The nanobody covered a largely helical surface of the target, an Hpt domain-containing protein from Oxalobacteraceae. This face offered a hydrophobic patch, with charged and polar side chains around its rim.

Target sequence: MNTMIYTHCKPALLLDTVGGDREVFLELAEIFVRESTECLAHLTSAAQAGNIVQMGYQSHSLKGTVGPLGANTLTAMLFAIEEECSRKECVCDKQRLARILTELQQVNREMQHYIAHL

Starting nanobody: EVQLQASGGGFVQPGGSLRLSCAASGSLSSYYVVGWFRQAPGKEREFVSAITMGDEVKSYYADSVKGRFTISRDNSKNTVYLQMNSLRAEDTATYYCAPLFGAGFSGGYDYWGQGTQVTVSS

The two are predicted to dock like this:
């Protein structure tokens, strides 16, 4: 059960990156949860406003935040948006944005679970 | 994609000092956290220090370097620094800088560059 709960990300990758230092890991993990939540809110606002420049920036930033945690599905979704925005062809409809939101929520839930049981 | 390049290594006697630089190829966003790591031959990579790039500066250190190393940044130059004082033989390693979070990080060691060698020897 515990080893199967991490299907949307790999929080252990961050712990390994900091050499198993739990105190540093916990502080960085708290930064991750806060920053990813803010970045998603900004991406959502940019998409609602049709602001392609901000959509590209926020997608790029969120990709960089979740990638180190092995959130591969979410990283691929954000890369696609970023590439489309660089070509000024991005139209992130409600369904696409909802899939990104759902995936990030699952990543954040897994991350918070890992933090709580560390 | 923002790339980070470490420089400033060299040879130094025990007790000496060196300052490493980590230069970014472009602007770093408030979501960046930049880390220093080191790897000696035959050993696994070791976390050294990290710093947040946003408005509120927070710095983190591995126990082995606390009190001897100081991480800092200059966002106008897109550069992070590691001031290493009171160097010891066990600090001998190749030093790398890499983003822990933020734009331009794709994960894994492939994006860490060549690093800079620090050798502490009599």
């Amino acid at each position: 059960m515990n080893t199967m709960i991490y299907t949307h990300c790999k929080p252990a990758l961050l712990l390994d990156t900091v050499g198993g230092d739990r105190e540093v890991f916990l502080e960085l993990a708290e930064i991750f949860v806060r920053e990813s939540t803010e970045c998603l809110a900004h991406l959502t606002s940019a998409a609602q406003a049709g602001n392609i420049v901000q959509m590209g920036y926020q997608s790029h930033s969120l990709k960089g935040t979740v990638g180190p945690l092995g959130a591969n599905t979410l990283t691929a979704m954000l890369f696609a948006i970023e590439e489309e925005c660089s070509r000024k062809e991005c139209v992130c409809d409600k369904q696409r944005l909802a899939r990104i939101l759902t995936e990030l929520q699952q990543v954040n839930r897994e991350m918070q679970h890992y933090i709580a049981h560390l | 994609e923002v790339q980070l390049q470490a420089s400033g290594g060299g040879f130094v006697q025990p007790g000496g000092s060196l300052r490493l630089s980590c230069a970014a190829s472009g602007s770093l966003s408030s979501y960046y956290v930049v880390g220093w790591f080191r790897q000696a031959p035959g050993k696994e990579r070791e976390f050294v220090s990290a710093i947040t790039m946003g408005d509120e500066v927070k710095s983190y250190y591995a126990d082995s370097v606390k009190g001897r190393f100081t991480i800092s940044r200059d966002n106008s130059k897109n550069t992070v620094y590691l001031q290493m004082n009171s160097l010891r033989a066990e600090d001998t390693a190749t030093y790398y800088c890499a983003p822990l979070f933020g734009a331009g990080f794709s994960g894994g060691y492939d994006y860490w560059g060549q690093g800079t060698q620090v050798t502490v020897s009599s």

Residues are numbered sequentially along each chain, without an antibody numbering scheme. All structures and effects on binding were computed, and none has been tested experimentally.

At the start, binder framework residues Phe37, Phe47 and Tyr60 lay against target Thr17, Val18, Val24, Glu27 and Ile31, while CDR3 reached across target Leu28, Gly64 and Pro68. Each design was compared with its parent, the best sequence up to that point.

## Design 1: position 103

Ala103Ser, in CDR3, left predicted binding about the same. Alanine had rested against target His60, whereas serine leaned on neighbouring Ser61, exchanging one small contact for another. The parent was kept.

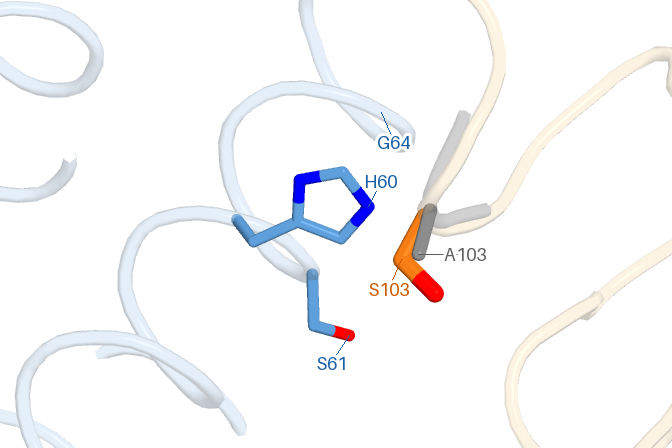
Ala103Ser near target His60, Ser61 and Gly64, with the old side chain gray, the new one orange and target residues blue. In every panel, a dashed line is a polar contact in that particular model; the text counts only contacts that most of the models share.

## Design 2: CDR1 and CDR3

Ser29Arg, Tyr31Trp, Phe101Ile and Gly102Ser together were predicted to weaken binding. In the parent, the two CDR1 residues made little contact, but binder Phe101 touched target Leu14, Leu28, Thr65 and Pro68, and binder Gly102 formed a backbone hydrogen bond with target Gly64. The variant could not be placed reliably, and no single substitution could be blamed.

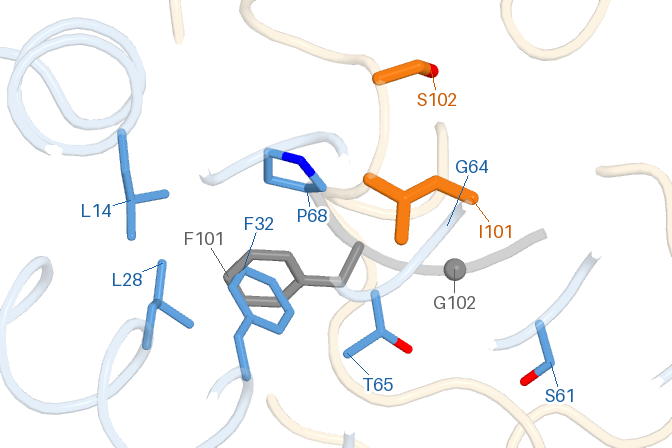
Phe101Ile and Gly102Ser near target Leu14, Leu28, Gly64 and Pro68.

## Design 3: CDR1 and CDR3

With Tyr31Leu, Phe101Pro, Ala103Gln and Phe105Tyr, predicted binding was weaker. The set altered binder residues touching target Leu28, His60 and Pro68, and gave no dependable binding geometry. Proline may have constrained CDR3 while removing an aromatic contact, but its effect was not isolated.

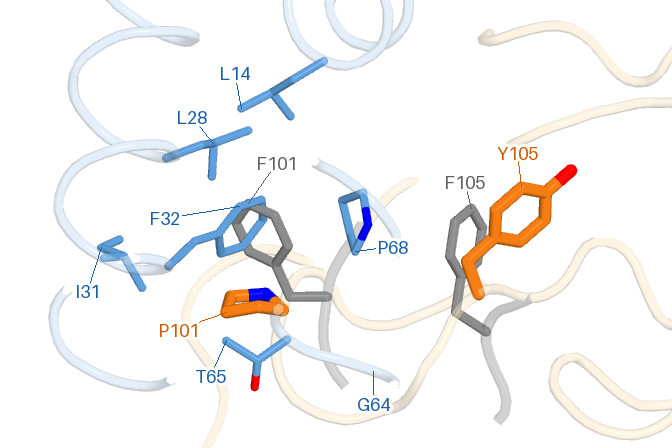
Phe101Pro and Phe105Tyr near target Leu28, Thr65 and Pro68.

## Design 4: position 100

Leu100Trp, in CDR3, was predicted to be harmful. Leucine had sat against target Leu28, and the variant's position on the target was uncertain. The much larger indole may have lacked room.

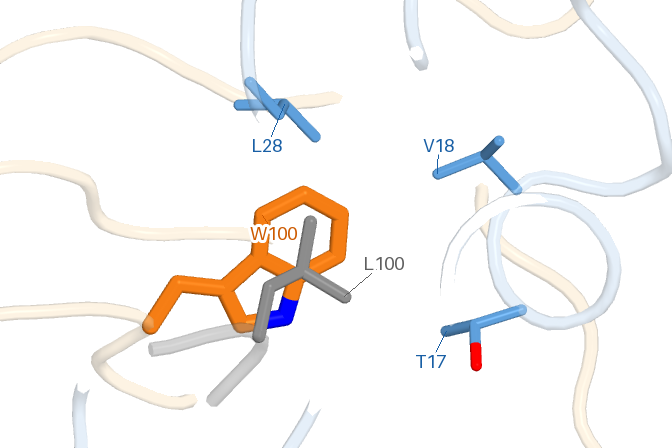
Leu100Trp beside target Thr17, Val18 and Leu28.

## Design 5: position 103

Ala103Thr made no appreciable difference to predicted binding. Threonine kept alanine's contact with target His60. As with serine, a small polar side chain seemed acceptable without offering an advantage, so alanine stayed.

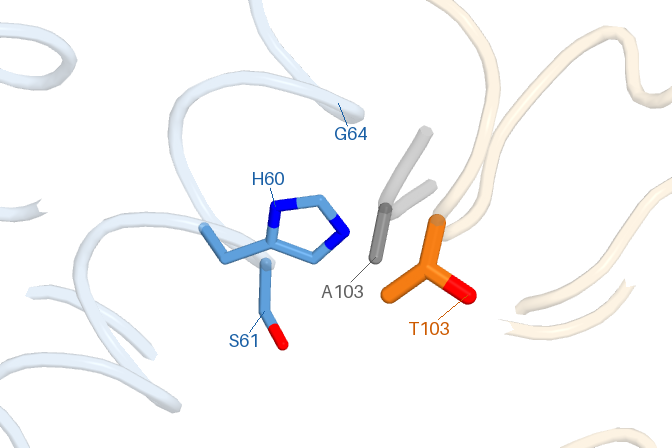
Ala103Thr beside target His60, Ser61 and Gly64.

## Design 6: position 102

The modelled interaction got weaker with Gly102Arg, and no reliable complex emerged. The parent's glycine brought the CDR3 backbone close enough to hydrogen-bond with that of target Gly64. Such an approach probably left little space for a side chain.

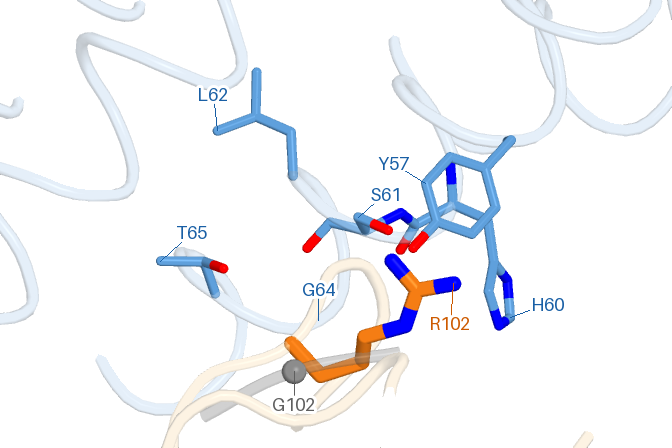
Gly102Arg laid onto the parent's pose, near target His60, Ser61, Gly64 and Thr65.

## Design 7: position 102

Gly102Gln was also predicted to weaken binding, again without a trustworthy placement. Since glutamine is neutral, arginine's charge was unlikely to be the whole explanation. Bulk beside target Gly64, or loss of glycine's backbone freedom, would fit both results.

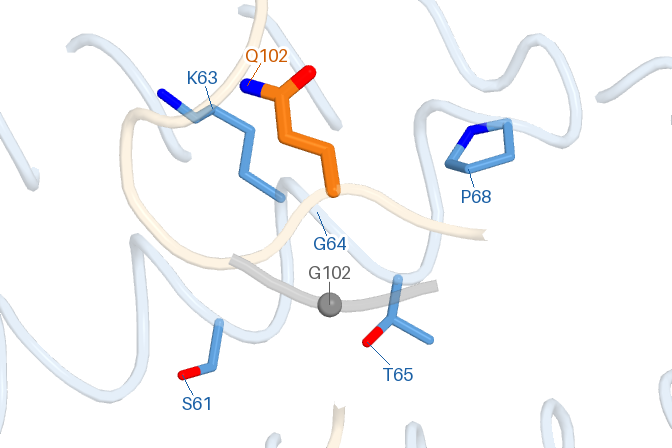
Gly102Gln laid onto the parent's pose, near target Lys63, Gly64 and Thr65.

## Design 8: position 32

Tyr32Phe, in CDR1, was predicted to strengthen binding. Tyrosine had made no persistent contact, but phenylalanine settled against target Glu35 and Cys39. Binder Val33 also reached target Ile31, although binder Ala103 drew away from target His60. Removing the hydroxyl plausibly let the ring nestle in without burying a polar group. This design became the parent.

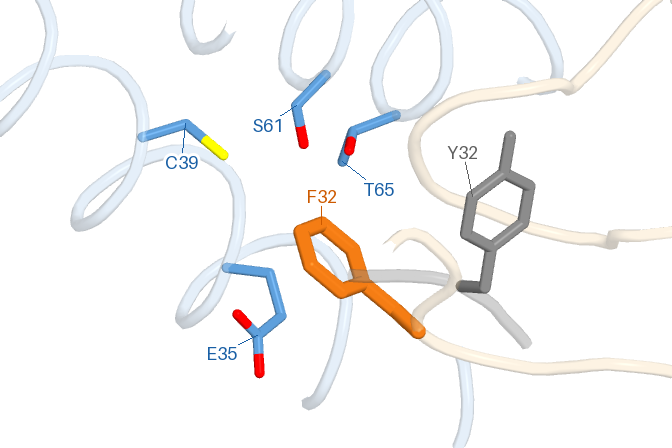
Tyr32Phe among target Glu35, Cys39, Ser61 and Thr65.

## Design 9: position 101

Predicted binding was stronger with Phe101Leu. The ring had touched target Leu14, Leu28, Phe32, Thr65 and Pro68, while leucine lay against Leu28, Ile31 and Pro68. A smaller hydrophobe may have fitted the patch more comfortably despite its narrower reach. Leu101 was carried forward.

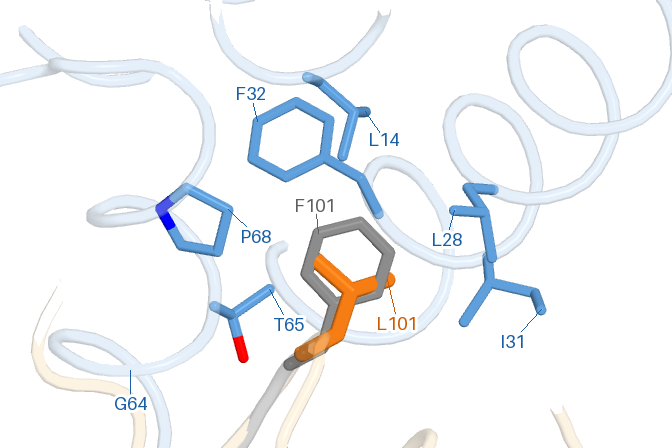
Phe101Leu among target Leu14, Leu28, Ile31, Phe32 and Pro68.

## Design 10: CDR3

Combining Leu100Met, Gly102Leu, Gly104Ser and Phe105Asn made the modelled interaction far weaker. The nanobody moved, losing the backbone hydrogen bond to target Gly64 and the aromatic contact with target Gly64, Gly67 and Pro68. Binder Met100 met target Thr17, but Ser104 and Asn105 only grazed the surface. Replacing Gly102 was a plausible contributor, though not separable from the rest.

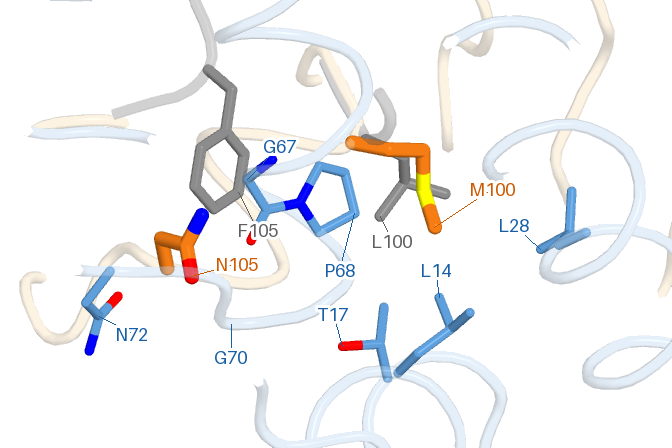
Phe105Asn and Leu100Met near target Thr17, Gly67, Pro68 and Asn72, with the old binder laid onto the new pose.

## Design 11: position 56

Glu56Asp, in CDR2, was predicted to be harmless. Neither acid engaged the target consistently. A salt bridge appeared between binder Lys58 and target Glu27, but brought no clear overall gain, and the parent was retained.

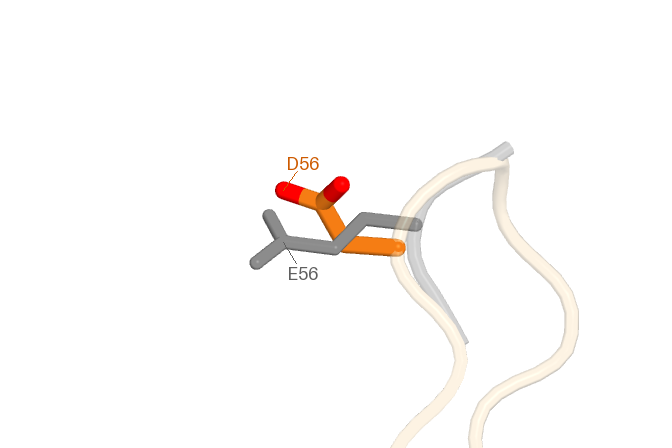
Glu56Asp, with no target residue close enough to be drawn.

## Design 12: position 52

Thr52Arg, also in CDR2, weakened predicted binding. Threonine had only brushed target Ile31. Arginine made fuller contact there but placed its positive charge near target Arg34, and repulsion probably outweighed the added packing.

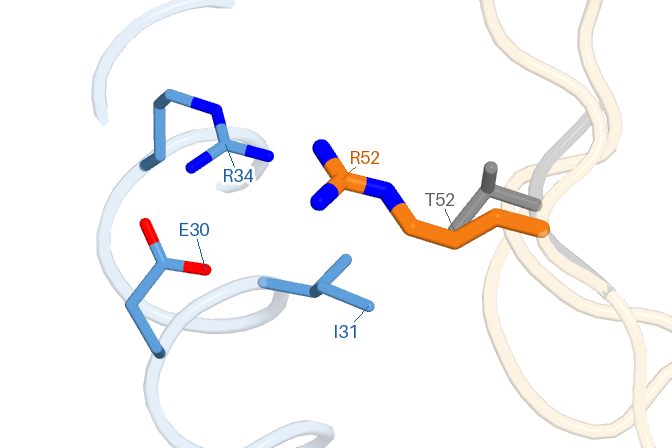
Thr52Arg near target Glu30, Ile31 and Arg34.

## Design 13: position 102

Gly102Tyr was predicted to be very harmful. The backbone hydrogen bond to target Gly64 disappeared, and tyrosine found no lasting partner. As the nanobody repositioned, binder Leu101 left target Leu28 and Ile31. One substitution thus disturbed the neighbouring hydrophobic contacts too, consistent with a need for glycine.

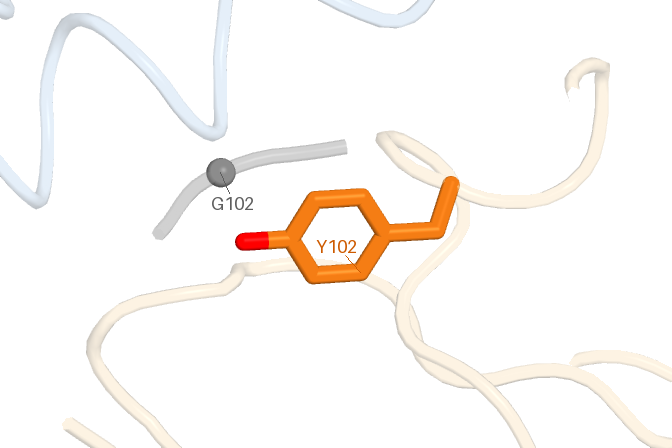
Gly102Tyr with the old binder laid onto the new pose and no target residue close enough to be drawn.

## Design 14: CDR2 and CDR3

Predicted binding was much weaker with Thr52Val, Leu100Ile, Gly102Tyr and Ala103Gly. In an altered orientation, binder Tyr102 touched target Gly67 and hydrogen-bonded to Asn72, while binder Ile100 met target Leu28 and Phe32. However, the Gly64 hydrogen bond was lost, along with CDR1 contacts to target Ile31, Cys39 and Tyr57. The accompanying substitutions did not rescue Gly102Tyr.

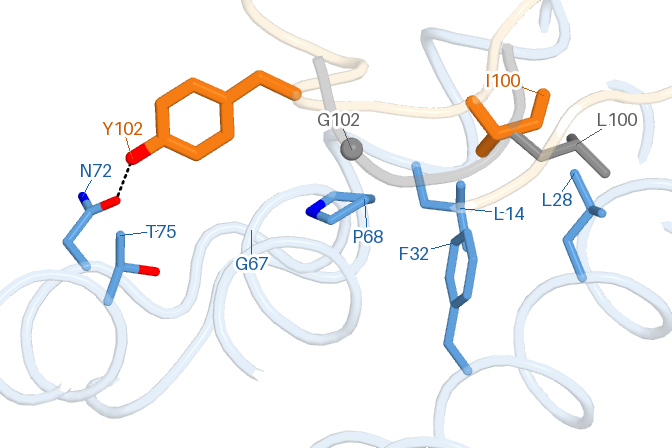
Gly102Tyr and Leu100Ile near target Leu28, Phe32, Gly67 and Asn72, with the old binder laid onto the new pose.

## Design 15: position 101

Leu101Glu was predicted to weaken binding greatly. Glutamate abandoned target Leu28 and Ile31 and lay by Gly64 and Pro68. The nanobody was displaced, and its Gly102 lost the backbone hydrogen bond. The cost of burying a carboxylate in a hydrophobic patch would explain the rearrangement.

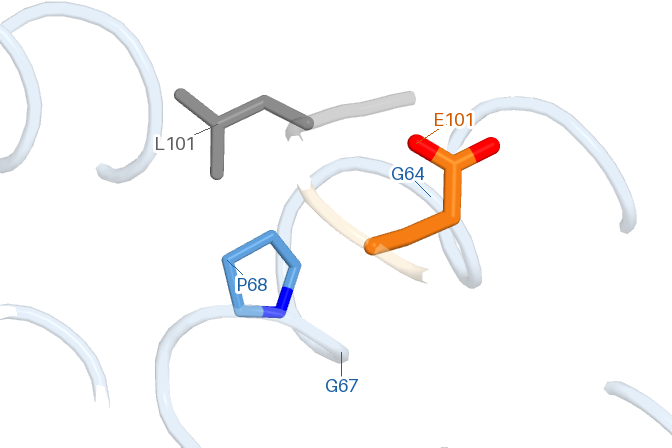
Leu101Glu near target Gly64, Gly67 and Pro68, with the old binder laid onto the new pose.

## Design 16: position 105

With Phe105Leu, the modelled interaction got weaker. Phenylalanine had covered target Gly64, Gly67 and Pro68, whereas leucine made no stable contact, and renewed packing of binder Ala103 against target His60 did not compensate. Glycines leave a helix surface shallow, which probably suited a broad, flat ring.

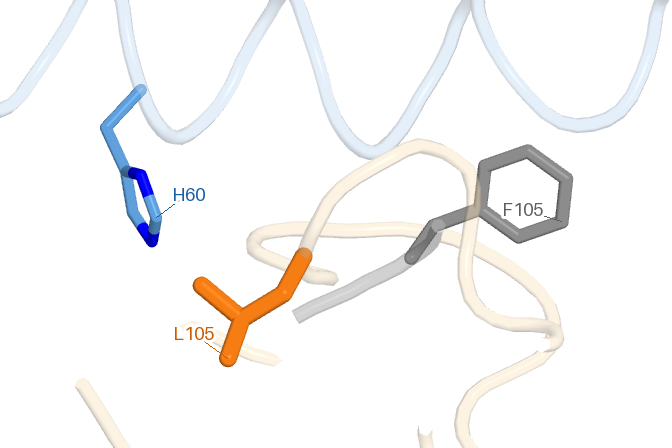
Phe105Leu near target His60, with the old binder laid onto the new pose.

## Design 17: CDR2 and CDR3

Asp55Ser, Ala103Gly and Ser106Glu were jointly predicted to be helpful. The backbone of binder Gly103 hydrogen-bonded to target His60, which alanine had only skimmed. Binder Ser29 and Ser30 gained backbone hydrogen bonds to target Tyr57, and binder Phe32 reached target Thr65.

Meanwhile, binder position 55 stayed out of contact, Phe105 lost touch with target Gly64, and Glu106 came near the like-charged target Glu82. Added flexibility at 103 may have helped, but no substitution was isolated. All three entered the parent.

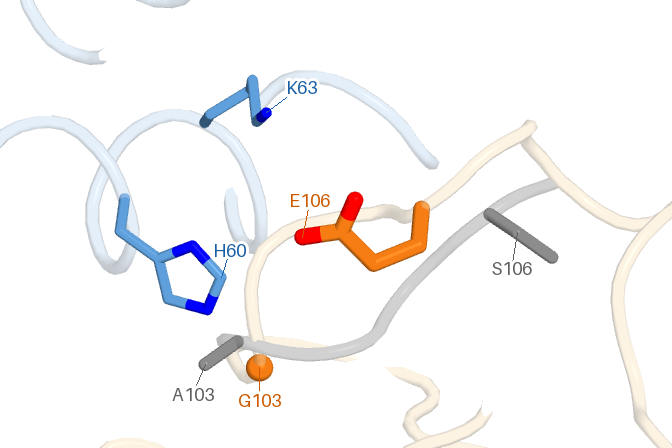
Ala103Gly and Ser106Glu near target His60 and Lys63.

## Design 18: CDR2 and CDR3

Met53Ile, Gly54Ser, Tyr109Gln and Asp110Pro together strengthened predicted binding and were retained. None of the new residues contacted the target persistently. Binder Tyr109 had packed against and hydrogen-bonded to target Thr17 and Pro68, and these interactions vanished, as did the CDR1 hydrogen bonds to target Tyr57. The contacts did not explain the gain, although altered loop conformations might.

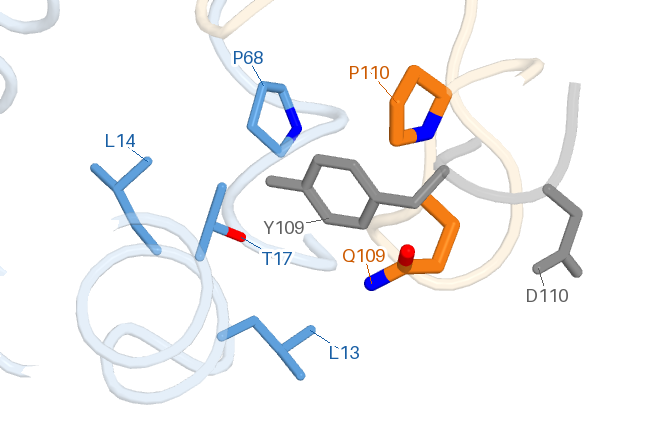
Tyr109Gln and Asp110Pro near target Leu13, Leu14, Thr17 and Pro68.

## What the predictions favor

Design 18 was the best overall, with a confidently modelled interface and predicted binding far stronger than at the start. It carried Tyr32Phe, Met53Ile, Gly54Ser, Asp55Ser, Phe101Leu, Ala103Gly, Ser106Glu, Tyr109Gln and Asp110Pro.

Final nanobody: EVQLQASGGGFVQPGGSLRLSCAASGSLSSYFVVGWFRQAPGKEREFVSAITISSEVKSYYADSVKGRFTISRDNSKNTVYLQMNSLRAEDTATYYCAPLLGGGFEGGQPYWGQGTQVTVSS

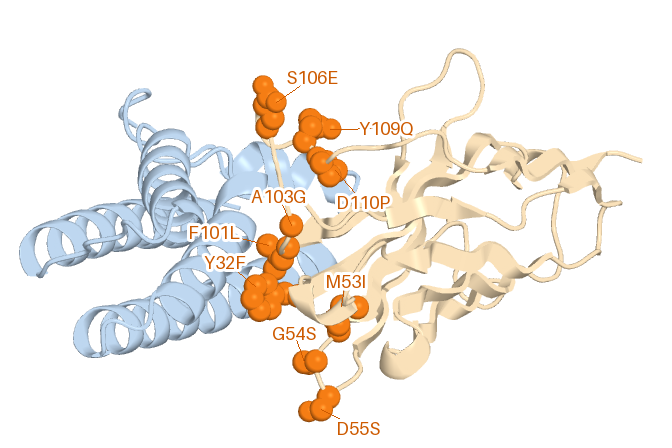
The final complex, with the target pale blue, the binder pale orange and side chains that differ from the start as orange spheres.

The predictions favored a hydrophobic centre beside a close backbone approach. At binder position 101, leucine suited the patch, finally touching target Ile31, Phe32 and Thr65. Position 102 called for glycine, hydrogen-bonded to target Gly64, and position 105 for phenylalanine over target Gly67 and Pro68. Position 103 accepted small residues.

In CDR1, phenylalanine was preferred to tyrosine at 32, against target Glu35, Cys39, Ser61 and Thr65, while binder Val33 covered target Leu28 and Ile31. The framework aromatics Phe37, Phe47 and Tyr60, never varied, lay over target Thr17, Val18 and Val24, and binder Lys58 paired with target Glu27.

The models argued against adding a side chain at binder position 102, tryptophan at 100, an acid at 101, leucine in place of the ring at 105, and arginine at 52 facing target Arg34.